The target is a RES family NAD+ phosphorylase from Microbacteriaceae, and the sequence used here may represent just one domain of the protein. The binding site combines a helical stretch, the loop that follows it and a loop near the N-terminus. The binder is a nanobody (VHH) of 123 residues. All structures and outcomes below are computed by a model, and none is measured.

Target sequence: MPGQDLSGFPTEVLHEGRNVHRSHHPDFDPCFFNGTPDSRFNLTDGRGTCYVADDIVTAVREKLREHVLGQGIVPAGFANSFVVSTIRIDRSFTCADVGSPDSLPHKVTRMLATMDDYEVPQRWAATFDAAGFEGIRYGSSYTNGPDTAWALFGDEGERRFGEEIESLPGAAACSGAGIEVYGLPHSDELETI

Starting nanobody: QVQLVESGGGLVQAGGSLRLSCAASGSILSINSMGWYRQAPGKERELVAAIYANGRIEYADSVKGRFTISRDNAKNTVYLQMNSLKPEDTAVYYCNFKQIDIGGTGIRITDYWGKGTPVTVSS

Structure prediction before any mutation:
Amino acid sequence: MPGQDLSGFPTEVLHEGRNVHRSHHPDFDPCFFNGTPDSRFNLTDGRGTCYVADDIVTAVREKLREHVLGQGIVPAGFANSFVVSTIRIDRSFTCADVGSPDSLPHKVTRMLATMDDYEVPQRWAATFDAAGFEGIRYGSSYTNGPDTAWALFGDEGERRFGEEIESLPGAAACSGAGIEVYGLPHSDELETI
Amino acid sequence: QVQLVESGGGLVQAGGSLRLSCAASGSILSINSMGWYRQAPGKERELVAAIYANGRIEYADSVKGRFTISRDNAKNTVYLQMNSLKPEDTAVYYCNFKQIDIGGTGIRITDYWGKGTPVTVSS
Repeated sequence: MPGQDLSGFPTEVLHEGRNVHRSHHPDFDPCFFNGTPDSRFNLTDGRGTCYVADDIVTAVREKLREHVLGQGIVPAGFANSFVVSTIRIDRSFTCADVGSPDSLPHKVTRMLATMDDYEVPQRWAATFDAAGFEGIRYGSSYTNGPDTAWALFGDEGERRFGEEIESLPGAAACSGAGIEVYGLPHSDELETI
Repeated sequence: QVQLVESGGGLVQAGGSLRLSCAASGSILSINSMGWYRQAPGKERELVAAIYANGRIEYADSVKGRFTISRDNAKNTVYLQMNSLKPEDTAVYYCNFKQIDIGGTGIRITDYWGKGTPVTVSS
């Protein structure tokens, strides 16, 4: 029966000391927990959600999928609107693993990460938060492989959970992920200044 | 429709111990969390300890190693064993019961709070 005993729900720990990656606006701290209902697993009512990924490619593709539909090309204006930060987390997060096949007895499937409507995923996020999970581990729907993303829970606003050790411009991160950035000058022209 | 009955507070000398109890009764759903919060005069209510529905236990940093939370699931009763009490632990302690209803129209989360039990630690 769905949600009857969440103590048996599949769990994955995002361990202290791991590096995670997040695409975000350069004017904001990467450790920001958004409490508005504009994303799939966002909490509300004084709580918020911060999305991170296990690798930079996943962080880029998650960002692009929501805003740029795919020919493997992104406009330079969009690519320059964000950075990808690497954060070494300073505490562990015990997460509900909704990508696990073991979630099926709880009537939770990978569809939470892919379905069109956000209402159901957001209600499940609130349930996991209330049940003591510190986030959701899910498979990214924007890559062809077993890529891992994490929706981390916290109080709304800037709540640091690690040290930023690197920040890449969005265009560089896109190029590194194999995504062409349209409108950039040739690289030899950039080398003069 | 959940009732919470708290007990075990009172006056104690610094270094002493108290054991708080909170029993939940009524329409108890299987997915629930229980915990203790406290509020000192002039301060915000703060978490002391909780046992979450997924089994995770959390303690405030200020009480780790001194307080132990435990739960009897058959009785829907949560306990807080408070050892090595300090004057800074003086507060009204509130039992919290949170339950999650996964129903046909969606997911509803309901919080219940006890009346509070005063704890005073004299120096």

Residues are numbered sequentially along each chain, without an antibody numbering scheme. At the start, the nanobody's CDR1 meets the target's N-terminal loop through S30 and I31. In CDR2, Y52, A53, N54 and R56 follow the target from A131 to E134. In CDR3, K98, I100, I102, I107 and I109 cover the target helix from R123 to A131. Each candidate is made from, and compared with, the best design so far, called the parent.

## Candidate 1: N54V and R56S

With N54V and R56S together in CDR2, the candidate ranks worse than the parent. In the parent, N54 hydrogen-bonds to the backbone of target A131 and G132 and rests against F133. R56 also bonds to the G132 backbone and forms a salt bridge with target E134. Valine has no polar side-chain group, and serine is short and uncharged, so the pair probably gives up much of this network. The model cannot place the candidate reliably, and the effects of the two edits cannot be separated.

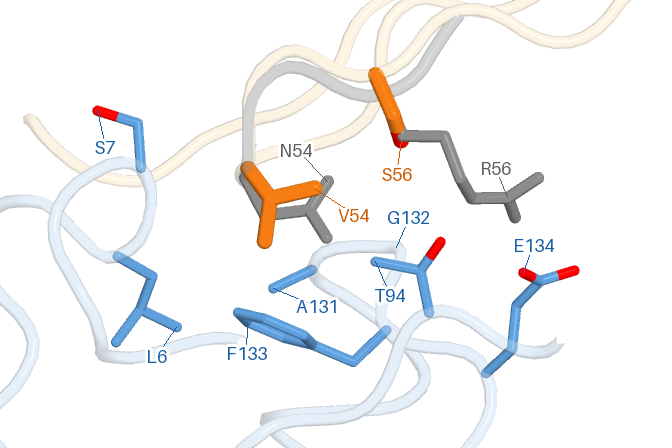
N54V and R56S are overlaid on the parent's pose near target A131, G132, F133 and E134, with old side chains in gray, new ones in orange and target residues in blue. Throughout, dashed lines are the polar contacts of just the one model drawn; the text goes by what most predictions agree on, which may be fewer bonds.

## Candidate 2: I31Y and Y52H

Pairing I31Y in CDR1 with Y52H in CDR2 makes the nanobody far less likely to bind, by the model. The parent's I31 lies against target G3, Q4 and L6, while Y52 covers target G132. No dependable arrangement of the new complex emerges. Tyrosine may be too bulky beside the N-terminal loop, or the smaller histidine may cover G132 less well. Either edit, or both, could be responsible.

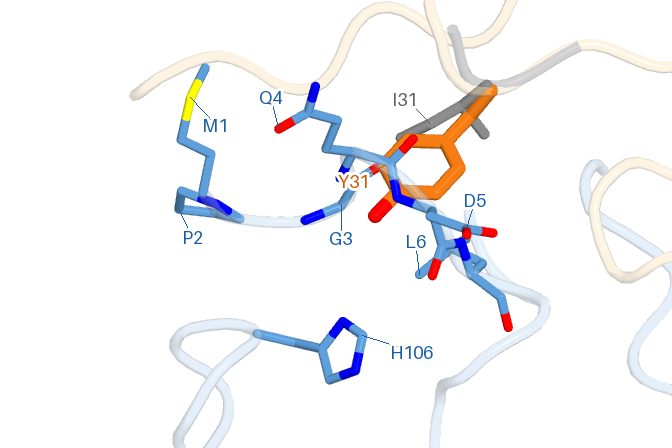
I31Y is overlaid on the parent's pose beside target G3, Q4, D5 and L6.

## Candidate 3: D101I

The CDR3 edit D101I gives a far lower predicted affinity. D101 has no consistent contact with the target, yet replacing it leaves the binding geometry uncertain, so the contacts do not explain the result. One possibility is that aspartate helps shape the loop that presents its neighbors, I100 and I102, to the target helix.

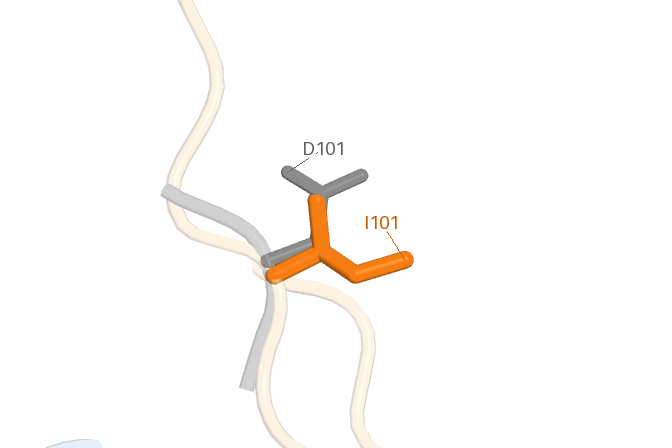
D101I is shown with no target residue near enough to be drawn.

## Candidate 4: N54D

N54D, alone in CDR2, ranks far worse, and the model finds no convincing placement for it. Aspartate is nearly the same shape as asparagine, but it exchanges the amide NH2 for a charged oxygen. If N54 donates its hydrogen bond to the backbone carbonyl of target G132, aspartate cannot take over that role. It also brings negative charge toward a loop that carries target E134.

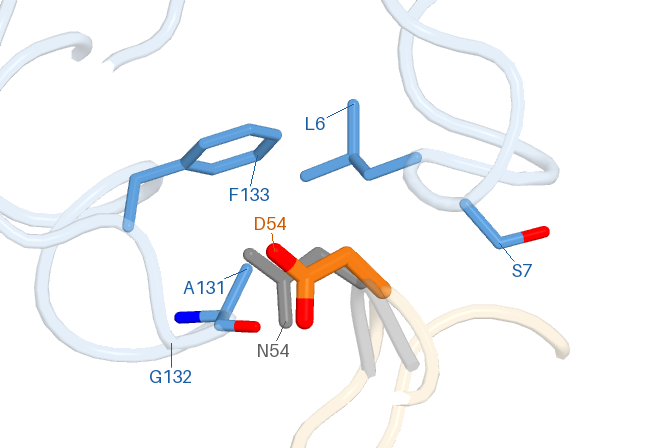
N54D is overlaid on the parent's pose next to target A131, G132 and F133.

## Candidate 5: I31V

After I31V in CDR1, predicted affinity is about the same, and the starting design remains the parent. The shorter valine keeps contact with target L6 and touches D5 in place of G3 and Q4. In CDR3, I102 gains contact with target L6 while I107 loses target R123. These exchanges appear to balance, which suggests that isoleucine's extra carbon contributes little.

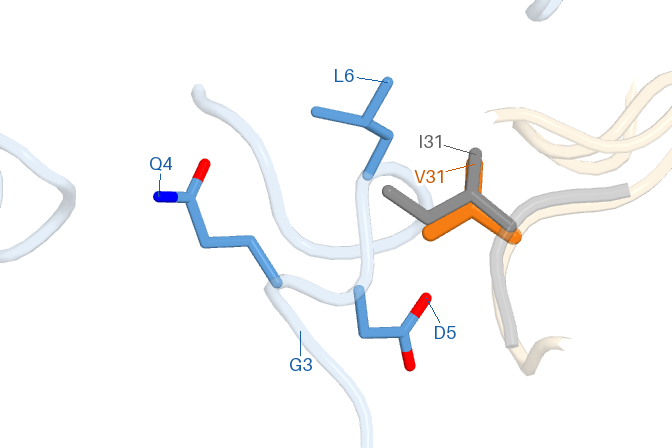
I31V is shown with target G3, Q4, D5 and L6.

## Candidate 6: I31D

The edit I31D ranks far better, and this candidate becomes the parent. Where isoleucine only rested against the N-terminal loop, aspartate lies along target Q4, D5 and L6 and hydrogen-bonds to the backbone of D5 and L6. Elsewhere, I102 picks up target L6 and I100 loses target T127.

A carboxylate is a good acceptor for exposed backbone NH groups, and this is the likely source of the gain. The new bonds evidently outweigh any repulsion from the nearby side chain of target D5. Judging the edit by side-chain charge alone would miss this.

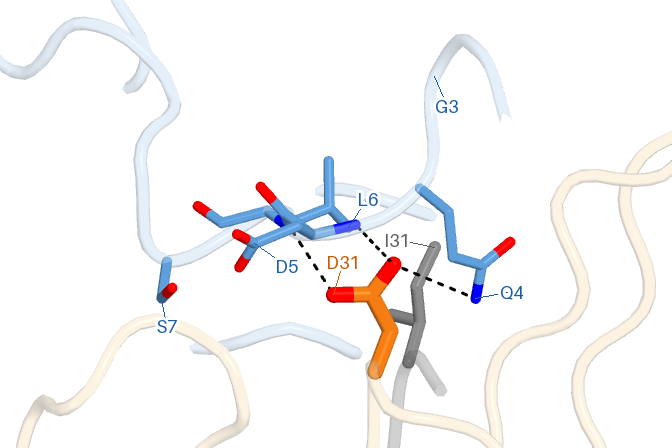
I31D is shown against the target loop from G3 to S7.

## Candidate 7: D31L

By the model, D31L leaves the nanobody far less likely to bind. Leucine still touches target Q4 and L6, but the backbone hydrogen bonds are gone. Y52 also loses contact with target A131, and I109 with target A126. Leucine branches at the same carbon as aspartate, so the comparison points to polar bonding, more than shape, as the advantage of D31.

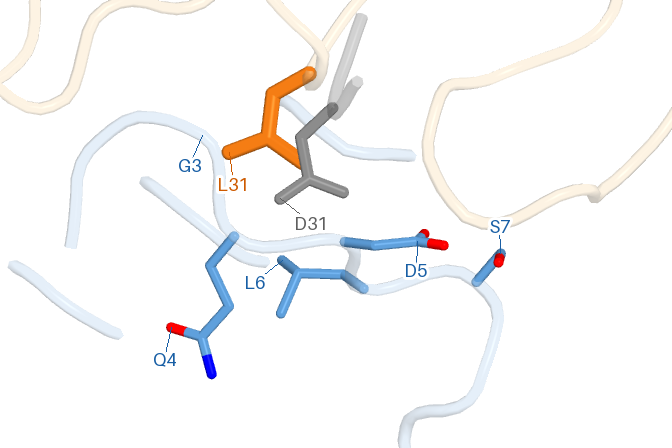
D31L is shown beside target Q4, D5 and L6.

## Candidate 8: I100W and G103S

Two CDR3 edits, I100W and G103S, together give a higher predicted affinity, and both are carried forward. I100 touched target A130 and A131. Tryptophan keeps these contacts and extends to T127 and L6, spanning the helix and the N-terminal loop. Position 103 stays at the margin, grazing target M1 as glycine and K107 as serine, while I109 loses its close contact with target A130.

The small alanine side chains plausibly leave room for a broad ring to lie against the helix. Serine could also alter the flexibility of CDR3, however, so the gain belongs to the pair.

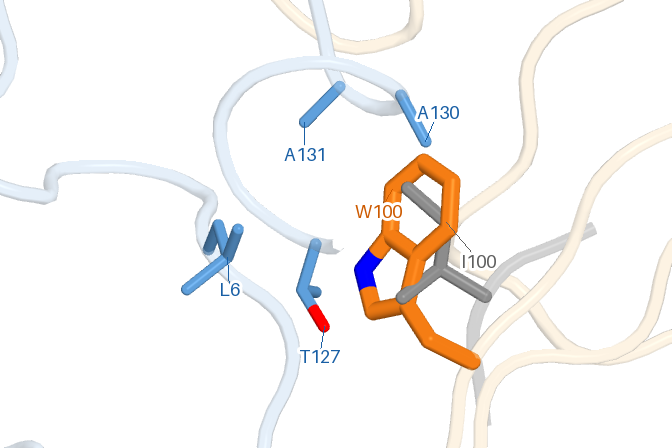
I100W is shown with target L6, T127, A130 and A131.

## Candidate 9: S33E

With S33E in CDR1, the candidate ranks far worse. In the parent, S33 hydrogen-bonds to the backbone of target A130, near the end of the helix, where carbonyl groups tend to be exposed. Glutamate is longer, cannot donate such a bond and would add negative charge near target D129. These are plausible reasons, but the modelled complex is too uncertain to confirm them.

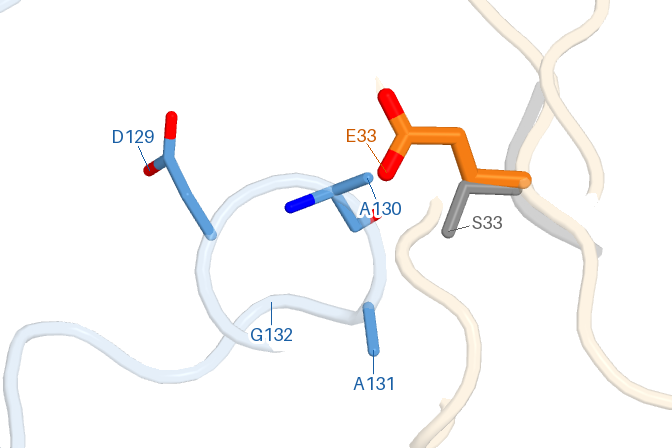
S33E is overlaid on the parent's pose near target D129, A130, A131 and G132.

## Candidate 10: N54R

Predicted affinity is far lower for the CDR2 edit N54R. Arginine preserves the main-chain hydrogen bond to target A131 and still touches A131 and F133, but it loses both the packing and the hydrogen bond at G132. Since arginine is a capable donor, donating ability alone seems insufficient. Taken with N54D, this suggests that the position needs a donor held at asparagine's short reach.

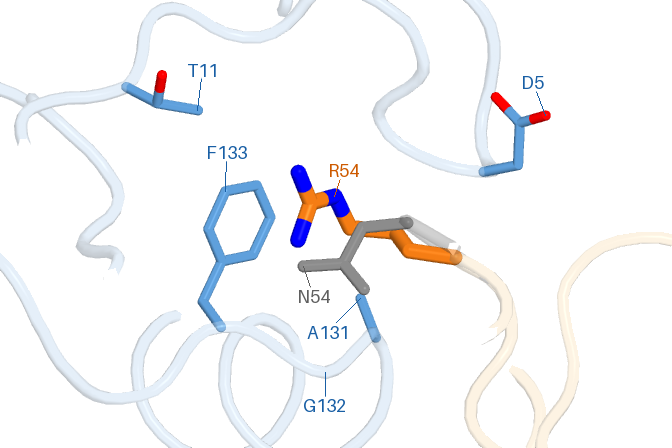
N54R is shown with target A131, G132 and F133.

## Candidate 11: D31I

D31I restores the original CDR1 residue and ranks far worse. In the current parent, D31 lies against target D5 and bonds to the backbone of L6. Isoleucine's side chain cannot make that bond, and the model no longer settles on a trustworthy complex. D31 therefore appears to remain important with W100 and S103 in place.

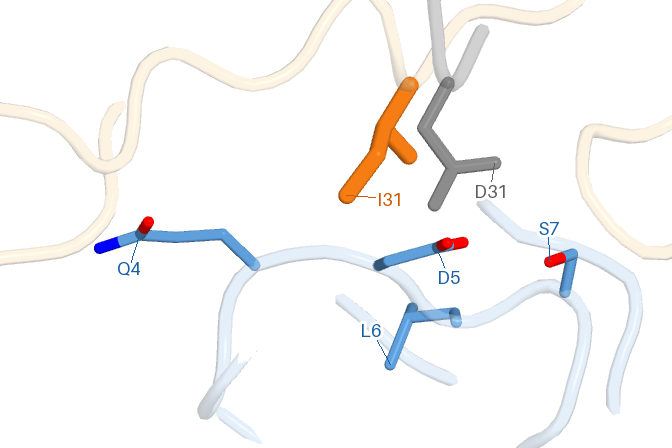
D31I is shown beside target Q4, D5, L6 and S7.

## Candidate 12: A53F and S103G

Combining A53F in CDR2 with S103G in CDR3 makes binding far less likely, by the model. The parent's A53 sits against target A131, close enough for their main chains to hydrogen-bond, whereas S103 only brushes target K107. A phenyl ring could crowd the close approach at A131. The candidate's position on the target is unresolved, though, and the return to glycine may also contribute.

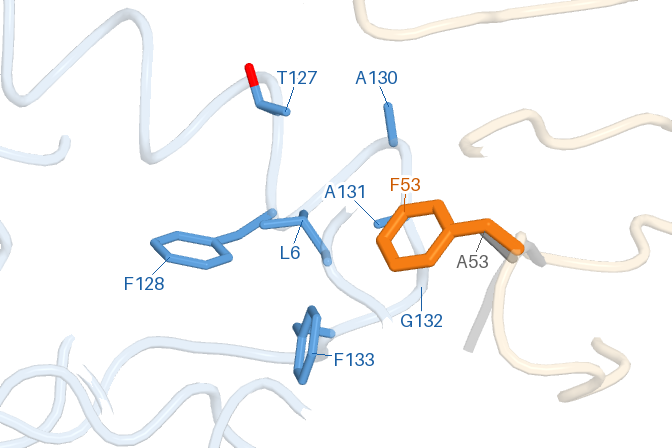
A53F is overlaid on the parent's pose among target L6, T127, A130, A131 and G132.

## Candidate 13: I109V

The CDR3 edit I109V ranks better and passes into the parent. Isoleucine made only glancing contacts with target R123, A126, T127 and A130, whereas valine sits firmly against T127 and A130. At the N-terminal loop, S30 gains a hydrogen bond to target D5, and I102 gains contact with the same residue. A smaller side chain may let CDR3, which now carries W100, settle more closely onto the helix.

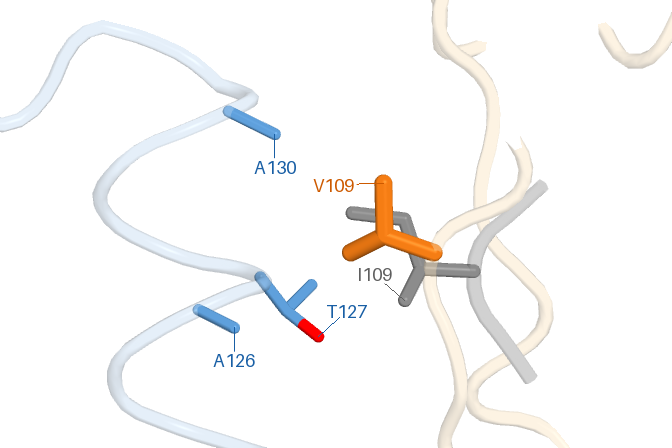
I109V is shown with target A126, T127 and A130.

## Candidate 14: R56N

R56N in CDR2 gives a far lower predicted affinity and no reliable model of the complex. The parent's arginine bonds to the backbone of target G132 and pairs with E134. Asparagine is polar, but it is neutral and much shorter. The result suggests a need for arginine's reach, its charge or both, in agreement with the earlier candidate containing R56S.

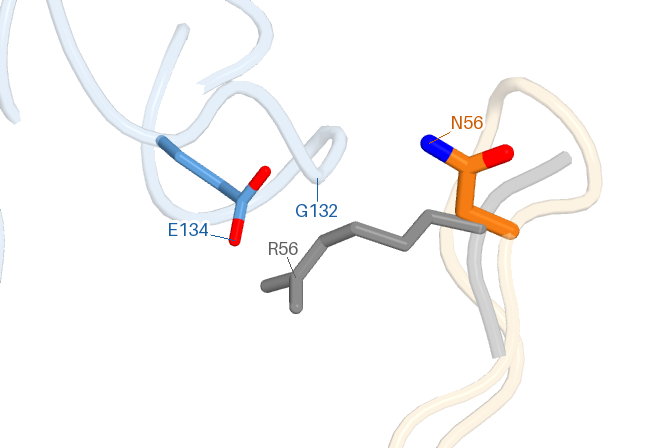
R56N is overlaid on the parent's pose near target G132 and E134.

## Candidate 15: I102Q

With I102Q in CDR3, the nanobody is far less likely to bind, by the model. I102 touches target Q4, D5 and L6 as well as W124 on the helix, but glutamine retains only Q4. The nanobody shifts on the target, and CDR1 loses the hydrogen bonds from S30 to target D5 and from D31 to target L6. The hydrophobic contact with L6 and W124 probably helps hold CDR1 where those bonds can form.

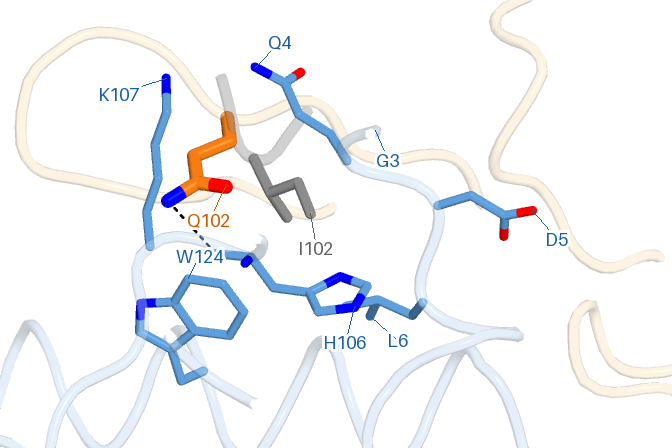
I102Q is shown with target Q4, D5, L6 and W124.

## The final design

The best design overall is candidate 13, which carries I31D, I100W, G103S and I109V. It ranks far better than the starting nanobody, and the model is confident in its interface.

Final nanobody: QVQLVESGGGLVQAGGSLRLSCAASGSILSDNSMGWYRQAPGKERELVAAIYANGRIEYADSVKGRFTISRDNAKNTVYLQMNSLKPEDTAVYYCNFKQWDISGTGIRVTDYWGKGTPVTVSS

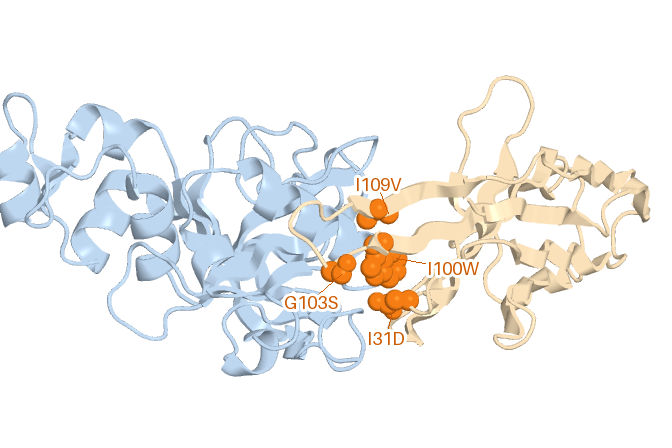
The whole final complex is shown with the target in pale blue, the nanobody in pale orange and the side chains that differ from the start as orange spheres.

## What this target wants from a binder

The predictions favor compact polar side chains that bond to the target's exposed backbone. Binder position 31 does best with aspartate, which engages the backbone of target L6 despite the nearby D5. Serine at 33 bonds to target A130, and asparagine at 54 to target G132. Arginine at 56 adds the reach and positive charge to pair with target E134.

Along the helix, the predictions favor hydrophobic side chains of suitable size. Valine at 109 and tryptophan at 100 cover target T127 and A130, although the tryptophan is supported only in combination with S103. Isoleucine at 102 links target W124 to the N-terminal loop. K98 and I107 also contact the helix, but their preferences are untested.

The model disfavors hydrophobic replacements for D31, glutamate at 33, aspartate or arginine at 54, a short neutral residue at 56 and glutamine at 102. Bulky residues at 53 and changes to Y52 call for caution, though the evidence comes only from paired edits. D101 is also best kept, since replacing it with isoleucine sharply lowers predicted affinity even though it makes no steady contact with the target.